Researcher: The target is a GIY-YIG nuclease family protein from Bacteroidota.

Target sequence: MPFCYIIFSEKLNKYYVGACIDLERRLAEHNIGHSKFTSTGVPWELLYMEGYEDLPAAKKREMYIKKQKSRKFIEELIRSSGG

Starting minibinder sequence: SKEEERIKQAIIDVMLAFFRGVARFKRLGKLTPQNQRIFARVIKRAAEIMVERYPDSGHVPALREILRQVAISKSLLELVERVKEVMRRRLGYQ

Structure prediction before any mutation:
């Protein structure tokens, strides 16, 4: 099942937004330092995930979240999804 | 050695990040059966990759015990507690 997800690095104080088909593999890659961008921010905490029928739908959600260019928007999304 | 200490700390830090995610999803009422399966597979996959990456590390037995806990635990929350115990016993985690 494809997912749109948000992870957080306390070390970098940064969110990372992604979309993928295989979330467990992708999260492991982020946290083992296999990814060039995320290796400096290990460890990464999963804060948000949302499943989709197909990868294009998950990527559309990823792009929507990224287009906001807003840490406040991300934090509100995470809070409202749980709250 | 310094590398062995780094490997140990990497195991601890990565597992703690996963546990914080689990705790958050639990507080939010989002630990559906599917989400529990995803978190368990994340823990399993991370331990597998670390064994593959550091096959000669003295911490491989701890990683293998974590993998055993994934195989035998009856729930995600039980798994989290059992992995914490492995970390305390084998990795010096407080």
């Amino acid at each position: 099942m494809p997912f749109c997800y948000i992870i957080f690095s306390e070390k970098l104080n940064k969110y990372y937004v992604g979309a993928c088909i295989d979330l467990e593999r992708r999260l492991a890659e982020h946290n083992i330092g296999h990814s060039k961008f995320t290796s400096t921010g290990v460890p990464w905490e999963l804060l948000y995930m949302e499943g989709y029928e197909d990868l294009p739908a998950a990527k559309k959600r990823e792009m929507y979240i990224k287009k906001q260019k807003s840490r406040k928007f991300i934090e509100e999304l995470i809070r409202s999804s749980g709250g | 050695s310094k590398e062995e200490e780094r490997i140990k700390q990497a195991i601890i830090d990565v597992m703690l990040a996963f546990f914080r995610g689990v705790a958050r999803f639990k507080r939010l009422g989002k630990l559906t059966p599917q989400n529990q399966r995803i978190f368990a597979r994340v823990i399993k996959r991370a331990a597998e990759i670390m064994v593959e990456r550091y096959p000669d590390s003295g911490h491989v037995p701890a990683l293998r015990e974590i993998l055993r806990q994934v195989a035998i635990s009856k729930s995600l929350l039980e798994l989290v507690e059992r992995v914490k115990e492995v970390m305390r016993r084998r990795l010096g985690y407080q």

Modeller: All structures and effects on binding here are computed estimates, untested by experiment.

Researcher: V42, in the binder's second helix, rests against target E24 and L27. Is the binder predicted to improve with V42I?

Modeller: It appears so, and this mutant becomes the working design. I42 keeps both partners, and its extra carbon probably fills the space beside them better. Elsewhere, binder R53 gains a hydrogen bond to target H34, while binder F18 and R45 leave target N31 and A28, respectively.

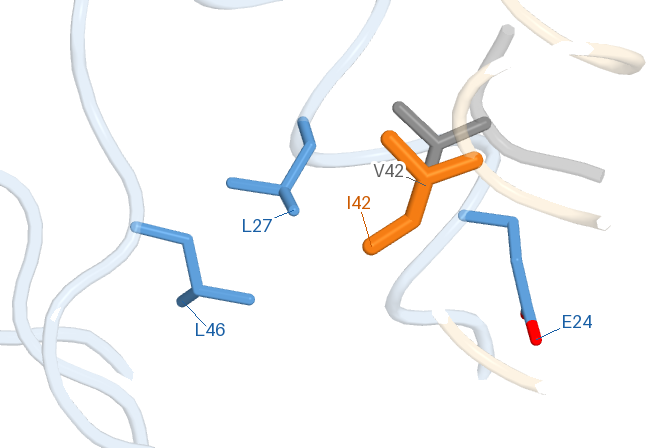
V42I beside target E24, L27 and L46, with the old side chain gray, the new one orange and target residues blue. Only one of the repeated predictions is pictured each time, with dashes for its possible hydrogen bonds; a bond that most other predictions lack is treated as absent in the text.

Researcher: Binder F39, in the same helix, lies against target L46 and M49. With F39V, is predicted binding tightened or loosened?

Modeller: Greatly loosened, by the look of it. The mutant cannot be placed reliably on the target. Valine is probably too short to cover this hydrophobic patch, so F39 stays.

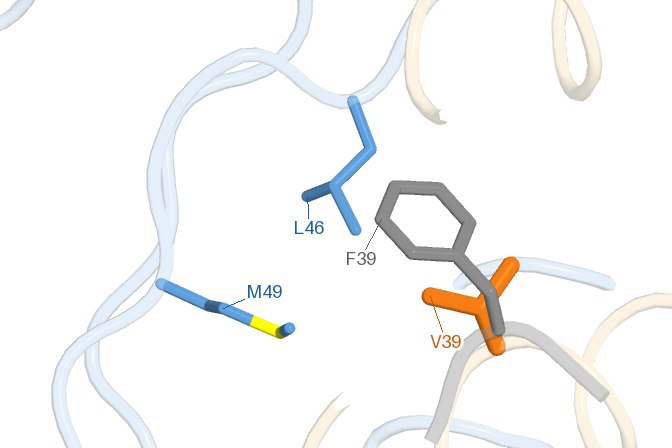
F39V with target L46 and M49.

Researcher: G21, in the binder's first helix, only grazes target E45 and L46. If we make G21K, do we lose affinity?

Modeller: Yes, predicted affinity falls sharply, and no dependable binding arrangement emerges. Glycine may let the helix approach the target strand so closely that lysine has no room. We keep G21.

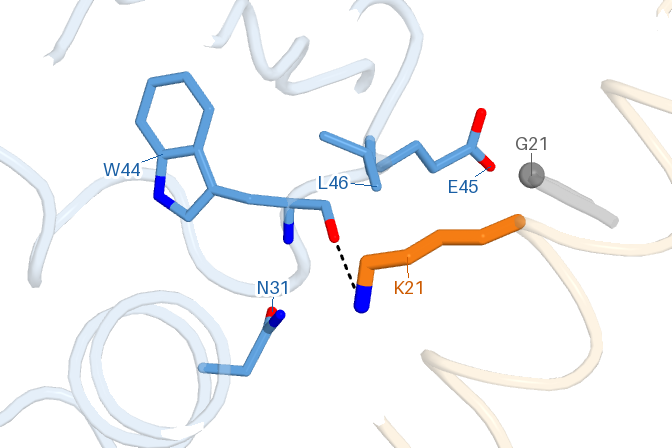
G21K with target N31, W44, E45 and L46.

Researcher: One turn earlier, binder A17 touches target P43. True or false: A17W would outperform the working design in binding.

Modeller: False, it is predicted to underperform badly. There is no trustworthy complex to inspect, but tryptophan is probably too bulky to sit against this target loop. A17 remains.

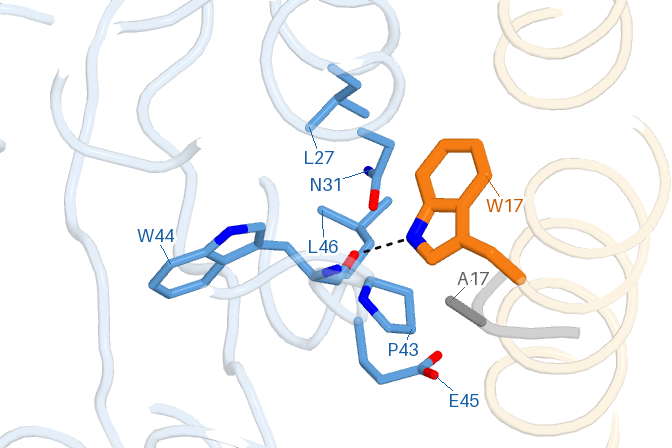
A17W with target N31, P43, W44 and their neighbours.

Researcher: Binder R20, in the first helix, forms a salt bridge with target E45, while binder F39 covers target L46 and M49. How would you characterise the impact of R20E/F39L on the bound state?

Modeller: The modelled bound state is destabilised, and neither substitution is kept. E20 brings a negative charge near target E45, and L39 reaches only target M49. Binder D13 also loses target P43, and binder F25 loses target Y48. Repulsion and reduced hydrophobic coverage could both contribute.

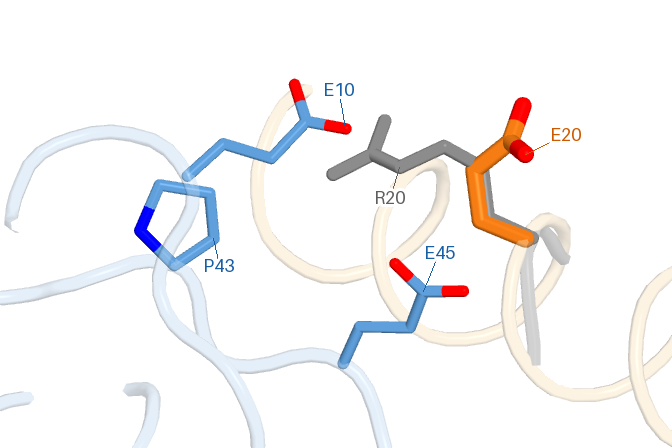
R20E with target E10, P43 and E45.

Researcher: Binder R41, in the second helix, lies along target E24 and forms a salt bridge with it. Could you say whether the binder attaches better after R41G?

Modeller: Yes, it is predicted to attach better, so R41G joins the working design. G41 hardly reaches target E24, but binder F18 regains target N31 and binder I38 meets target L23. Removing the long side chain may let its neighbours settle, outweighing the lost salt bridge.

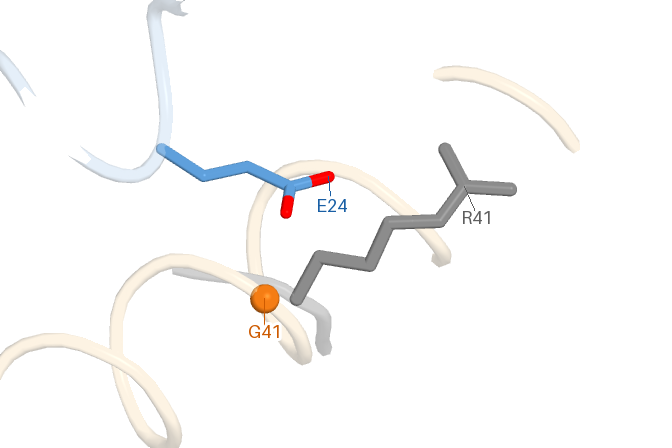
R41G with target E24.

Researcher: Further along that helix, binder R53 leans on target I32 and hydrogen-bonds to its backbone. Is the binder improved by R53K?

Modeller: It appears not; predicted binding is about the same. Lysine, also long and positively charged, makes the same contacts, which probably explains the tie. The working design retains R53.

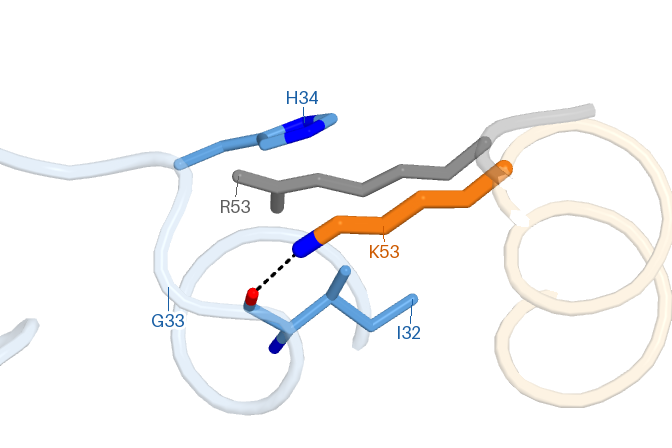
R53K with target I32, G33 and H34.

Researcher: In the binder's first helix, R24 touches target L47, and F25 covers target L46, L47 and M49. With R24M/F25Y, is binding tightened or loosened?

Modeller: Much loosened, according to the prediction, with no reliable placement of the binder. Tyrosine's hydroxyl may be costly to bury against this hydrophobic strand, or losing arginine may matter. The effects cannot be separated, and both substitutions are dropped.

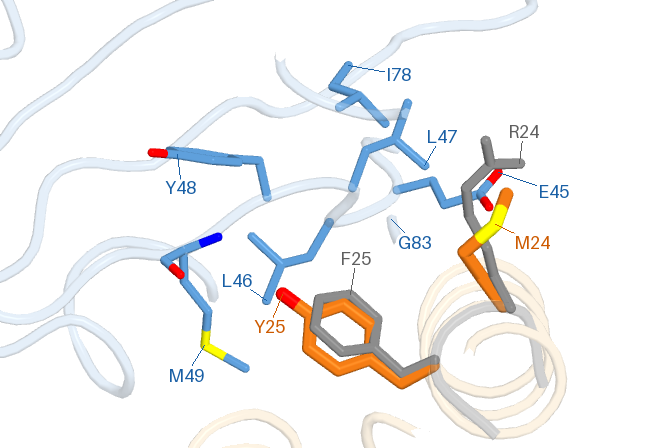
R24M/F25Y laid onto the working design's pose, with target L46, L47, Y48, M49 and nearby residues.

Researcher: Binder I49, in the second helix, sits against target I32. If we make I49A, do we lose affinity?

Modeller: No, we are predicted to gain it, and I49A is carried forward. A49 still touches target I32, although binder M50 and R53 no longer pack against it. Binder R45 gains a salt bridge with target D22. The smaller side chain may allow the helix to seat more favourably.

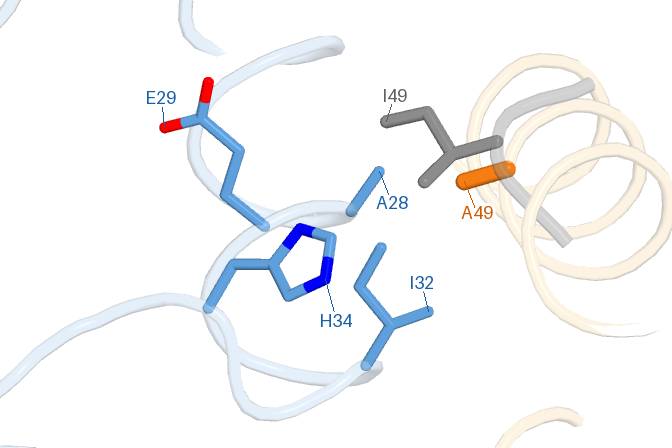
I49A with target A28, E29, I32 and H34.

Researcher: Binder R24 still contacts target L47, and binder F25 now spans target L47, Y48 and M49. True or false: R24D/F25N would bind better than the working design.

Modeller: False, it is expected to bind far worse, and is discarded. Neither new residue holds a steady contact, and the binder shifts. Binder F18 leaves target N31, binder R20 loses its salt bridge to target E45, and binder R53 loses its hydrogen bond to target I32. Short polar side chains probably cannot replace the original pair's broad contact with the strand.

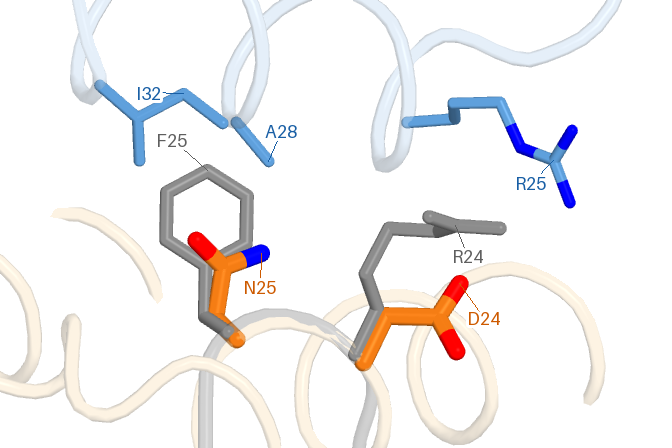
R24D/F25N with the working design laid onto the mutant's pose, beside target R25, A28 and I32.

Researcher: Binder D13, in the first helix, touches target P43, while binder A46, in the second, just brushes target A28. How does D13K/A46G affect the bound state?

Modeller: The computed bound state is about as stable as before, so the working design stands. Both new residues keep the old contacts, though binder F18 loses target N31. Proline has no charge, which may explain why reversing the charge beside it is tolerated.

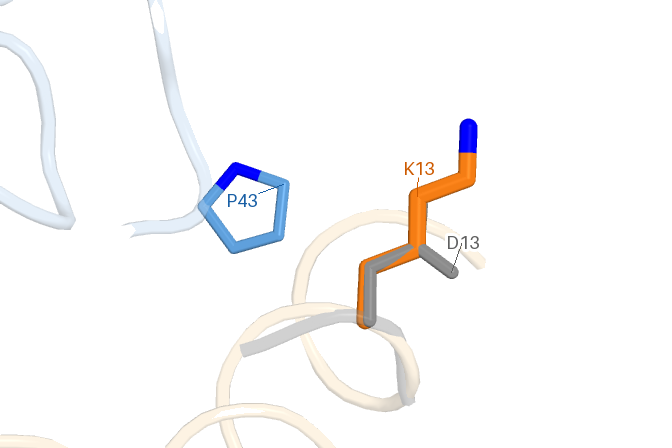
D13K with target P43.

Researcher: Binder M50, in the second helix, now makes only glancing contact with target I32. Could you say whether the binder attaches better after M50E?

Modeller: No, it is predicted to attach less well, and M50 stays. E50 does pack against target I32, but a charged group probably pays for shedding water beside a hydrophobic side chain.

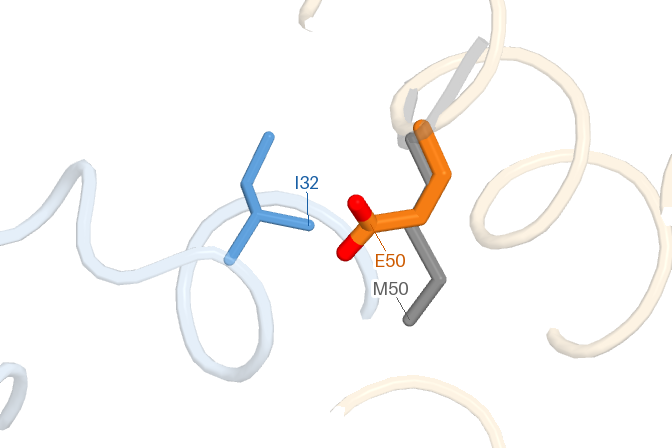
M50E with target I32.

Researcher: Binder F18, in the first helix, rests on target N31, and binder R53 hydrogen-bonds to the backbone of target I32. Is the binder improved by F18Q/R53K?

Modeller: It appears so in the prediction, and both enter the working design. Q18 hydrogen-bonds to the backbone of target W44, while K53 keeps the bond to target I32 and also packs against it. Binder R20 gains a salt bridge to target E10 while losing its packing against target E45, and binder K30 bonds to the backbone of target S81. Since R53K alone is neutral in an earlier design, glutamine's amide is the likelier source of the gain.

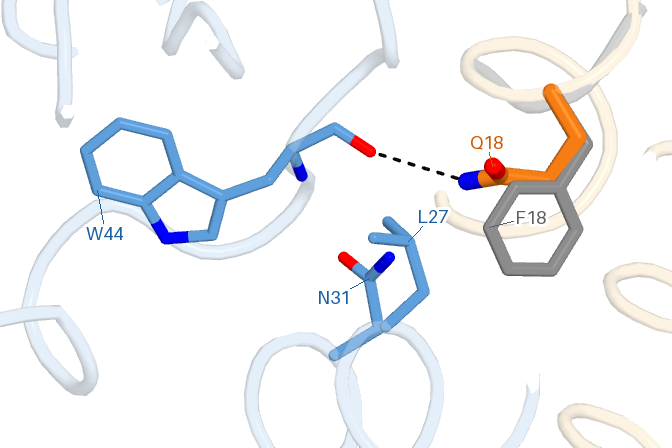
F18Q with target L27, N31 and W44.

Researcher: Binder A46 scarcely reaches target A28. With A46Y, is predicted binding tightened or loosened?

Modeller: Seemingly neither, so A46 is kept. Y46 lies against target N31 and I32. Binder V14 gains target P43 and binder I38 gains target L23 and E24, while binder F25 loses target G83. The contacts do not explain why there is no benefit.

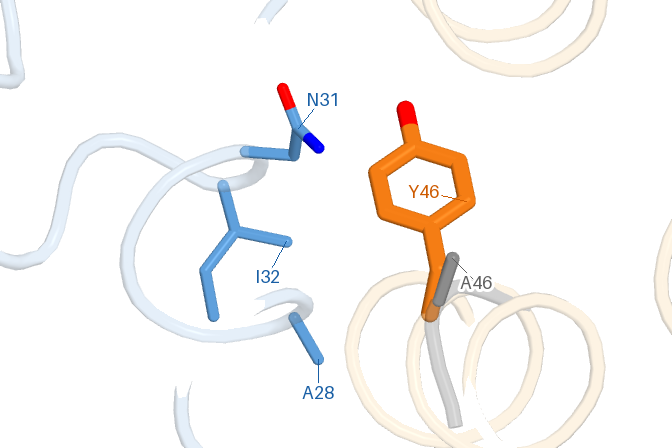
A46Y with target A28, N31 and I32.

Researcher: Binder Q18 hydrogen-bonds to the backbone of target W44. If we make Q18Y, do we lose affinity?

Modeller: Yes, predicted affinity falls, and Q18 stays. Y18 gives up target W44, instead touching target L27 and hydrogen-bonding to its backbone and to target N31. Taken with the phenylalanine result, this suggests that a slender amide suits the site better than an aromatic ring.

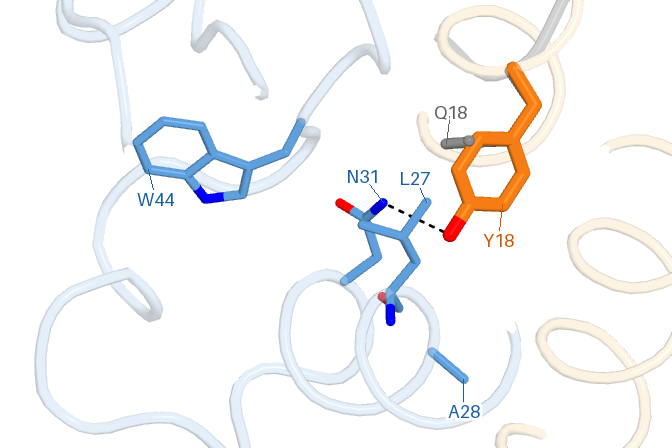
Q18Y with target L27, A28, N31 and W44.

Researcher: Binder G21 still only skims target E45 and L46. True or false: G21D would outperform the working design in binding.

Modeller: False, it is predicted to fall far short, so glycine stays. D21 presses against both residues and hydrogen-bonds to the backbone of target L46. Binder R24 and F25 also gain contact with target L46, and binder Q34 with target F3. However, binder D13 and A17 lose target P43, and binder V14 loses target N31. Since lysine also fares badly, the likely problem is room for a side chain of either charge.

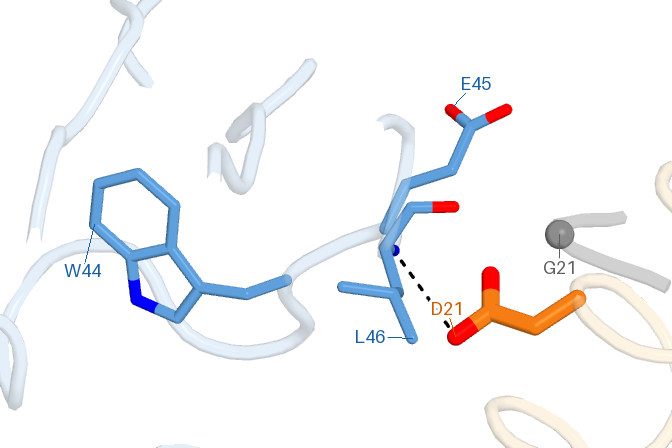
G21D with target W44, E45 and L46.

Researcher: Which design is best overall?

Modeller: The one carrying F18Q/R41G/V42I/I49A/R53K. It is predicted to bind far better than the start, and its interface is modelled with confidence.

Final sequence: SKEEERIKQAIIDVMLAQFRGVARFKRLGKLTPQNQRIFAGIIKRAAEAMVEKYPDSGHVPALREILRQVAISKSLLELVERVKEVMRRRLGYQ

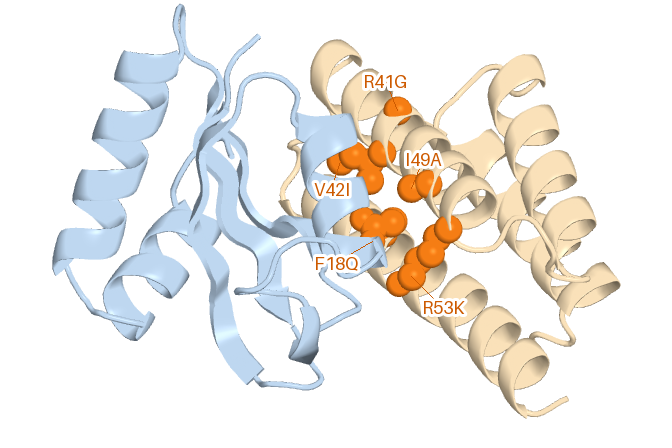
The final complex, with the target pale blue, the binder pale orange and side chains that differ from the start as orange spheres.

Researcher: What does this target want from a binder?

Modeller: The predictions favour hydrophobic coverage of the target strand from L46 to M49, supplied by binder F39 and the R24 and F25 pair, with binder I42 against target E24 and L27. Around that patch they favour polar partners: binder Q18 for the backbone of target W44, lysine or arginine at binder position 53 for the backbone of target I32, and binder R20 and R45 for the target's acidic residues.

They also favour small side chains at binder positions 17, 21, 41 and 49, whereas position 46 tolerates a range of sizes. In the binder, they argue against bulk at 17, charged side chains at 21, aromatic rings at 18, a shorter side chain at 39, glutamate at 50 and possibly 20, and replacing R24 and F25 together. Added contacts alone do not guarantee better predicted binding: leaving the helices room to settle appears to matter too.